Designing a minibinder against an AsnC family transcriptional regulator

A phenylalanine sits on a strand of the target, a transcriptional regulator of the AsnC family. Around it lie a backbone edge open to pairing, hydrophobic helix residues and several acidic side chains.

Target sequence: MSQKIADPIDRRILRELSADARITNNELAERVGLSASACLRRLRRLEELGVIKGYSAIIDPAFEGWTMTALASVRLSRQHDDEIRMFEAAVLDWAEVLECHLVTGSRDYMLKIMCGGLDDYERFIKEKIAKLKCVDTIETSFVMNTIKARRI

Starting binder: MEEEPPRMTLRYKREGDKIVPLKAKFSERLRKILRREAKRKFGVEVNTEEAEMVKTKKGEGALLLQKGDKVYVLMWDRKKGKFVVEKFKKSEIQ

Modelled complex:
């Protein structure tokens, strides 16, 4: 509700930042038809409201040696609160796991995992997944080709 | 009918204190791709539906076919960033 953007100028600010987050405030203001001070005030408000979640560099995973993407479905043997918290806390610490989603259906979680190959993947299973007794089954498909990967 | 996407699936299941691997499974679309590539590249016919994972001198892969002293393995090529079919001698497989 509070994040609904109806203001055309705010939408233009967001569009410009999405295309180039390193744009200067002066240039942004010029493009959206505001003074520098008015543009900065709108930008700060969008950040305070949480409409702008943050800024980060987009890094090629190959720099980490991560050229293989794995999509894994995990089933826990039991879904007690302690086991759920243990699983989720562990996953948050694993750098190889880029995404972890609680999902509907016959499986409990979907993970997006990056690694350098099948050897690295097997090592991840043995050294991390296997140590979590709450994990009953993990079933993994590997990405053969990425057809589309769009940021918002 | 619409073809499913090419897919290799690895499954691990907990048995007691250990998580153990099951055989890799290949979708129909992936099997067709592998048959074409193996025929083109090595002149061999592969029709593998499920595969044991094996260790080669280039790393782990899925065993597609053993013919004589030669074995054909689906491997991840780090440089190309994709799966490829490679040939090894049987003595090079663990």
């Amino acid at each position: 509700m509070s994040q609904k953007i109806a203001d055309p100028i705010d939408r233009r600010i967001l569009r410009e930042l999405s295309a180039d987050a390193r744009i200067t405030n002066n240039e942004l203001a010029e493009r959206v038809g505001l003074s520098a001070s008015a543009c900065l005030r709108r930008l700060r408000r969008l950040e305070e409201l949480g409409v702008i979640k943050g800024y980060s560099a987009i890094i090629d995973p190959a720099f980490e040696g991560w050229t293989m993407t794995a999509l894994a479905s995990v089933r826990l043997s039991r879904q007690h609160d302690d086991e759920i918290r243990m699983f989720e806390a562990a996953v948050l610490d694993w750098a190889e796991v880029l995404e972890c989603h609680l999902v509907t259906g016959s499986r409990d979680y979907m993970l997006k995992i990056m690694c350098g190959g099948l050897d690295d993947y097997e090592r991840f299973i043995k050294e991390k997944i296997a140590k979590l007794k709450c994990v009953d089954t993990i079933e993994t498909s590997f990405v053969m080709n990425t057809i589309k990967a769009r940021r918002i | 009918m619409e073809e499913e996407p090419p897919r290799m699936t690895l499954r691990y299941k907990r048995e007691g204190d250990k998580i153990v691997p099951l055989k890799a499974k290949f979708s129909e679309r992936l099997r067709k791709i592998l048959r074409r590539e193996a025929k083109r590249k090595f002149g061999v016919e592969v029709n593998t539906e499920e595969a044991e994972m094996v260790k080669t001198k280039k790393g782990e892969g899925a065993l597609l076919l053993q013919k004589g002293d030669k074995v054909y393995v689906l491997m991840w090529d780090r440089k190309k960033g994709k799966f490829v079919v490679e040939k090894f001698k049987k003595s090079e497989i663990q």

All structures and mutation effects here are inferred from computer predictions, not measured. Mutations are always in the 94-residue binder. Residues numbered above 94 are the target's, and the rest are the binder's unless stated otherwise.

At the start, the binder's first strand pairs with the target through backbone hydrogen bonds from L10, Y12 and R14 to T140, I138 and D136, and L10 rests on that phenylalanine, F142. Each variant is built on and compared with the reference, the best design so far, initially the starting binder.

1. What do L10->F, K13->R and R14->H do to the first strand? Predicted affinity is lower. In the reference, L10 touches F142, K13 forms a salt bridge with D136, and R14 hydrogen bonds to the backbone of A130, L132 and V135. The variant cannot be placed reliably, so its contacts are unknown. Histidine may be too short to replace arginine, though any of the mutations could contribute.

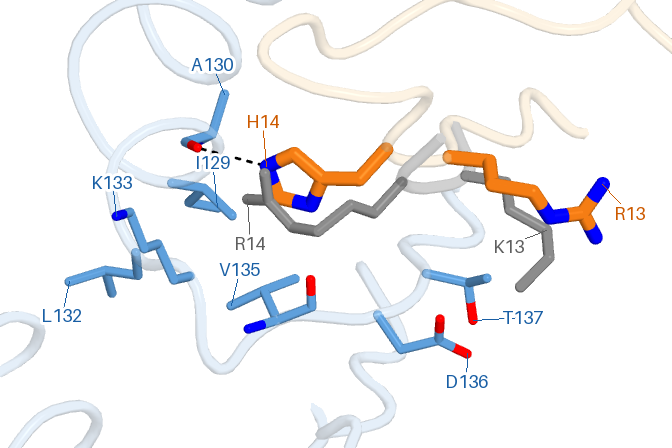
R14->H and K13->R near target A130, L132, V135 and D136, with old side chains gray, new ones orange and target residues blue. Dashes in these pictures mark polar contacts in a single prediction; the text follows the consensus of the predictions, so the two can differ.

2. How does the binder fare with L10->I and, in its fourth strand, E60->W? Predicted affinity is higher, and this becomes the reference. I10 keeps leucine's contacts with T140 and F142. E60 lies near the like charges of D119 and E122, whereas W60 packs against both, plausibly relieving repulsion. Y12 also gains packing against Y121 and E122 and a hydrogen bond to E122. Neither mutation can be credited separately.

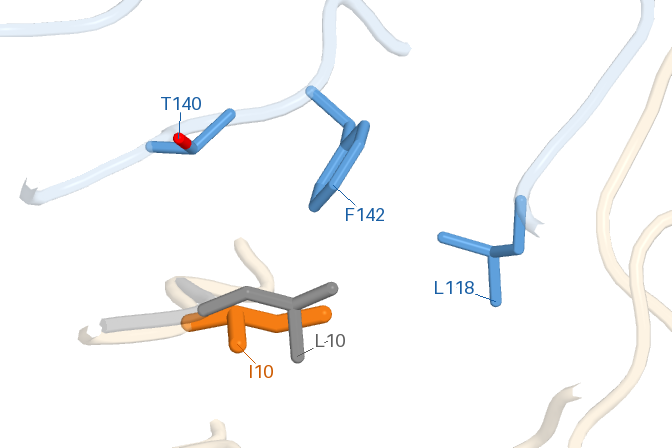
L10->I beside target L118, T140 and F142.

3. What follows from P6->R, Y12->E and R78->L? The variant has much lower predicted affinity and no dependable bound structure. P6 only grazes M144, but Y12 lies against Y121, E122 and I138, and the loop residue R78 pairs with D120. Glutamate probably suits position 12 poorly, removing a ring and bringing negative charge toward E122, while leucine cannot make a salt bridge.

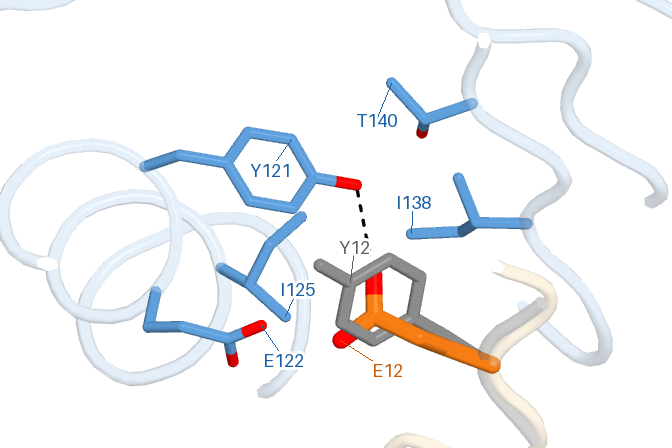
Y12->E among target Y121, E122, I125 and I138.

4. What about P6->A, T9->N, K13->Y and G59->M? Together they lower predicted affinity. N9 hydrogen bonds to E139 in place of threonine's bond to S141, Y13 gains packing on T137, M59 reaches D119, and A6 stays marginal. Elsewhere some contacts form, while others disappear, including W60's backbone bond to D119. This mixed exchange singles out no cause.

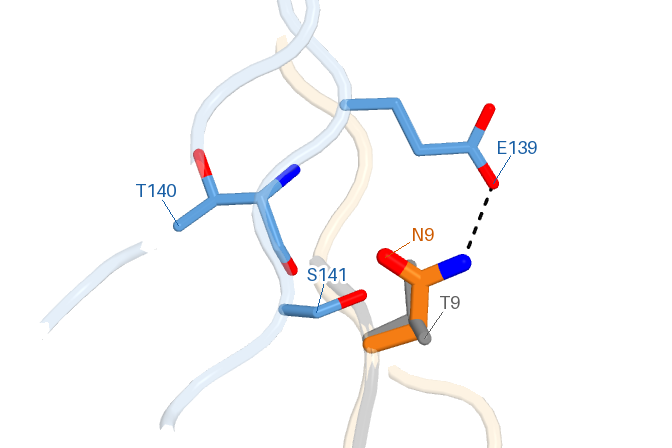
T9->N beside target E139, T140 and S141.

5. How do R11->E, K13->G and D17->H compare with the reference? Predicted affinity is far lower, and the binding arrangement becomes uncertain. R11 lies against E139, so glutamate there may be repelled. K13 and D17 make little contact in this reference, but a flexible glycine could loosen the pairing strand.

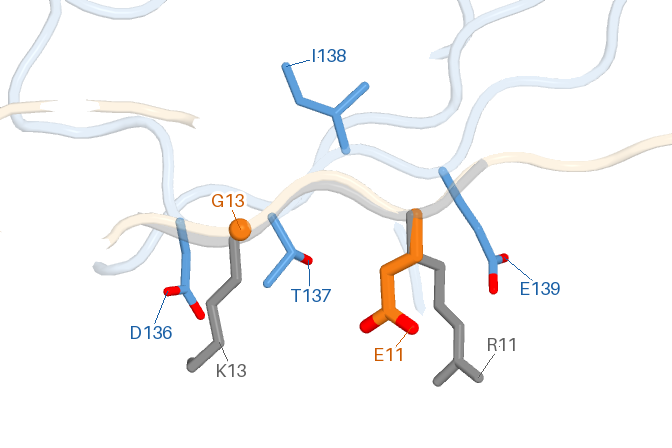
R11->E and K13->G opposite target D136 through E139.

6. What happens with P5->N, R11->T, L30->Q and R78->K? Predicted affinity is higher, so all four carry forward. T11 gives up arginine's packing on E139, K78 loses the contacts with G116 and D120, and N5 and the helix residue Q30 merely brush M144. These local changes hardly explain the gain. It may come from shifts elsewhere, as I10 and W76 now reach L118 and R7 reaches M144, although other contacts lapse.

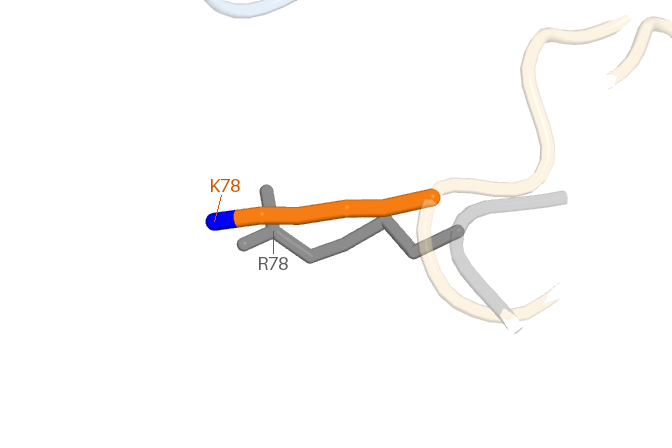
R78->K, with the old binder laid onto the new pose and no target residue near enough to draw.

7. What is the effect of R7->D, Y12->I, D17->E and F83->Y? Much lower predicted affinity results, with no trustworthy placement. In the reference, R7 touches M144, D17 is peripheral, Y12 spans Y121, E122, I125 and I138, and F83 in the sixth strand meets L118. Isoleucine lacks tyrosine's reach and hydroxyl, and an added hydroxyl at 83 may sit poorly against a leucine.

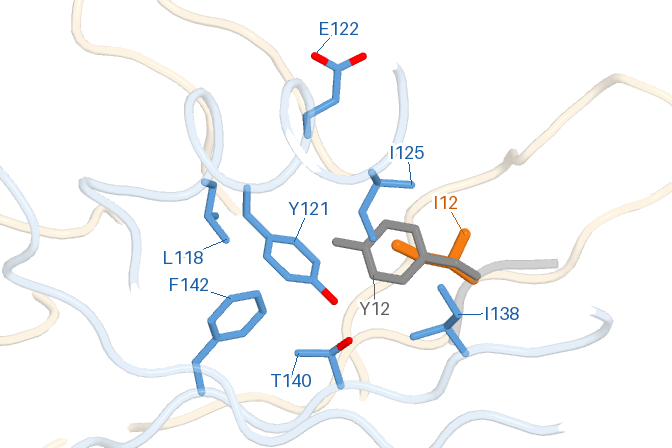
Y12->I amid target Y121, E122, I125 and I138.

8. Where do I10->V, Y12->I, R14->E and F83->N lead? They give far lower predicted affinity, and the new contacts cannot be assigned. Smaller residues at 10 and 83 may uncover L118, Y12's ring is again absent, and glutamate's side chain cannot donate R14's hydrogen bonds to the target backbone. Each is a plausible cause.

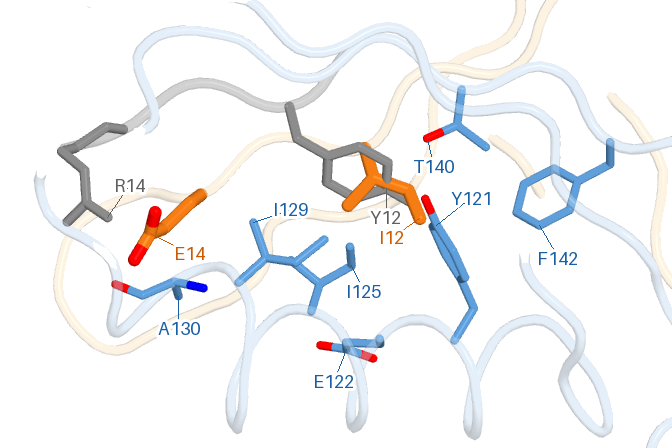
Y12->I and R14->E near target Y121, E122, I125 and A130.

9. How does the design respond to I10->D, R14->Y and W76->Y? Its predicted affinity is much lower, and no clear complex emerges. Aspartate puts a charge where I10 meets hydrophobic L118 and F142, which is probably costly. Tyrosine is unlikely to reproduce R14's hydrogen bonding, and it offers less surface than W76, which extends from the fifth strand over target M68, G117 and L118.

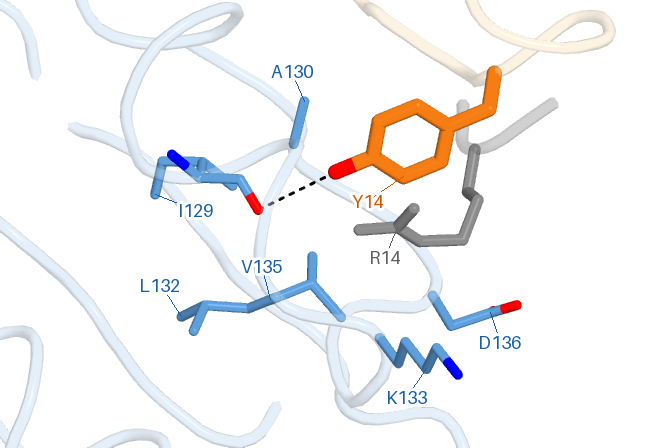
R14->Y beside target A130, L132, K133, V135 and D136.

10. What do R7->S, M8->P and R31->K bring? Predicted affinity is higher, making this the reference. S7 packs against M144 as arginine does, P8 skims T140 and F142 like methionine, and helix position 31 has no lasting contact either way. The contacts do not explain the gain, though proline might stiffen the loop leading into the first strand.

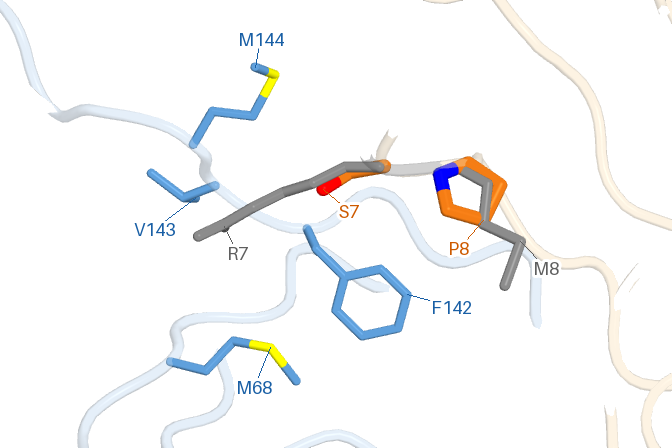
R7->S and M8->P near target M68, F142, V143 and M144.

11. What comes of T9->L with P21->Y in the second strand? The pair has lower predicted affinity. L9 touches E139 and S141 but lacks the hydroxyl to bond with S141. Y21 packs against E122, which proline scarcely reaches, while Y12 loses its packing and hydrogen bond there, suggesting that the tyrosines compete. W76 also loses contact with L118.

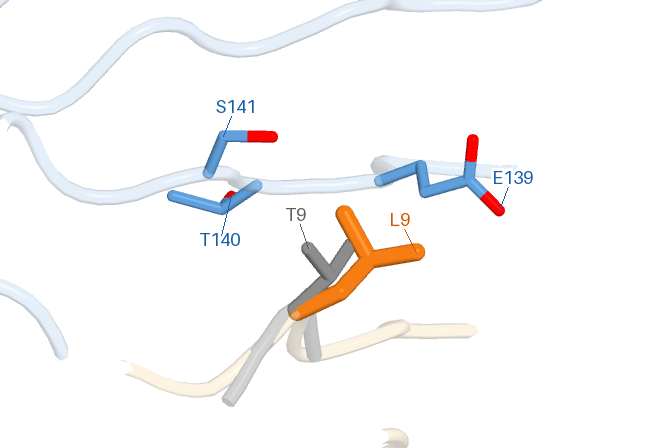
T9->L opposite target E139, T140 and S141.

12. How do R14->H, P21->S and K78->A turn out? Predicted affinity is far lower, with the binder's position unresolved. P21 makes little contact, but K78 forms a salt bridge with D119 in this reference, and R14 still holds the backbone of A130, L132 and V135. Losing both basic side chains may explain a larger drop than in variant 1, which also carries H14, although the backgrounds differ.

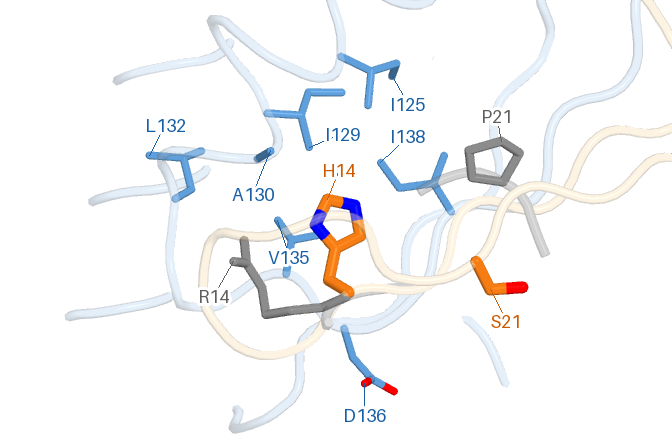
R14->H and P21->S near target I125, A130, L132 and D136.

13. What if E2->R, P8->A, Y12->L and R14->E are combined? The result is much lower predicted affinity and no reliable view of the interface. E2 has no lasting contact and P8 very little, so suspicion falls on the strand. Leucine cannot make Y12's hydrogen bond to E122, and E14 would place an acid beside D136.

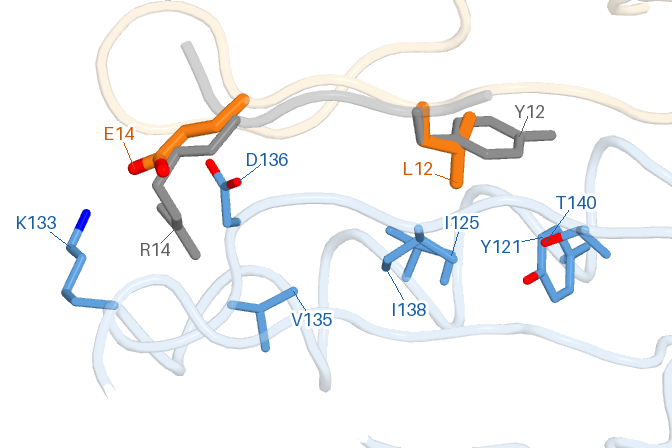
Y12->L and R14->E near target Y121, I125, D136 and I138.

14. What do S27->D and L65->E do? Predicted affinity is about the same, and the reference stays. Position 27 in a loop and position 65 in the fourth strand make no persistent target contact before or after, which probably explains why the added charges are tolerated.

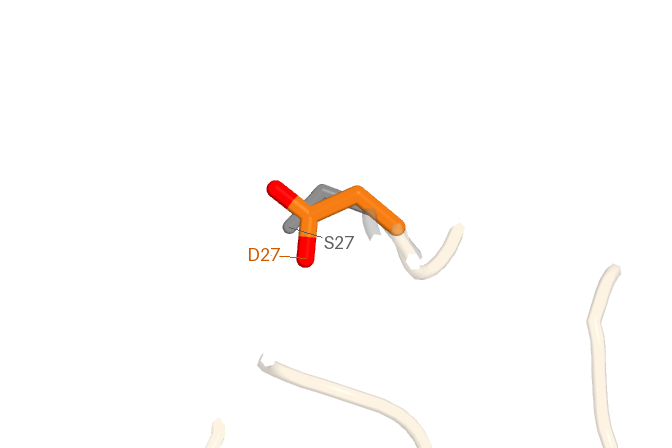
S27->D, with no target residue close enough to draw.

15. How do Y12->W, R14->D and K78->G fare? Predicted affinity is far lower, and the complex cannot be modelled with confidence. Tryptophan is aromatic but may fit poorly among Y121, I125 and I138, and it lacks the hydroxyl Y12 offers E122. Aspartate cannot supply R14's side-chain hydrogen bonds, and glycine cannot keep K78's salt bridge with D119.

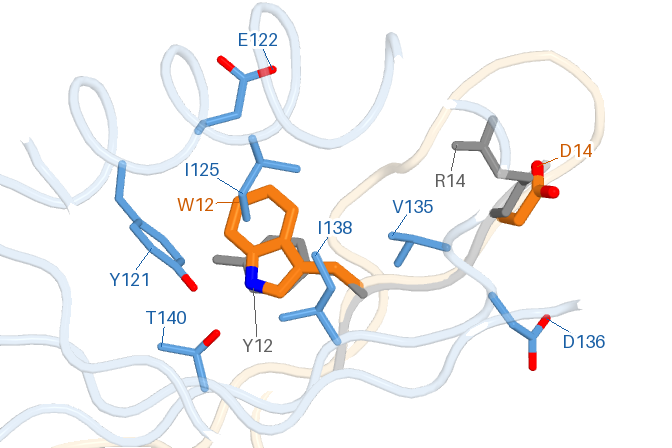
Y12->W and R14->D near target Y121, E122, D136 and I138.

The best design is variant 10, with far higher predicted affinity than the start. It carries P5->N, R7->S, M8->P, L10->I, R11->T, L30->Q, R31->K, E60->W and R78->K.

Final binder: MEEENPSPTITYKREGDKIVPLKAKFSERQKKILRREAKRKFGVEVNTEEAEMVKTKKGWGALLLQKGDKVYVLMWDKKKGKFVVEKFKKSEIQ

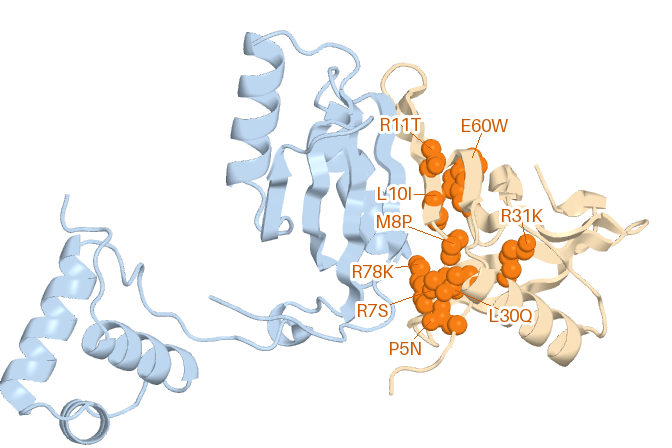
The whole final complex, with the target pale blue, the binder pale orange and side chains that differ from the start as orange spheres.

Against this target, the predictions favor a binder strand paired with the backbone of D136, I138 and T140. Along it, they favor threonine at 9 to bond with S141, an aliphatic residue such as isoleucine at 10 against L118 and F142, tyrosine at 12 to pack against the target helix and bond with E122, and arginine at 14 to reach the backbone of A130, L132 and V135. Every variant replacing Y12 or R14 has lower predicted affinity, though neither is ever changed alone.

Around the strand, the favored design places hydrophobic I19 against I125 and I129, and aromatic W76 and F83 against L118. S7 and Q30 meet M144, while K13 and K78 pair with D136 and D119. Neutral tryptophan at 60 appears to suit the acidic surroundings of D119 and E122. The predictions argue against acidic residues or glycine in the pairing strand, and against nearby bulk that may draw E122 away from Y12.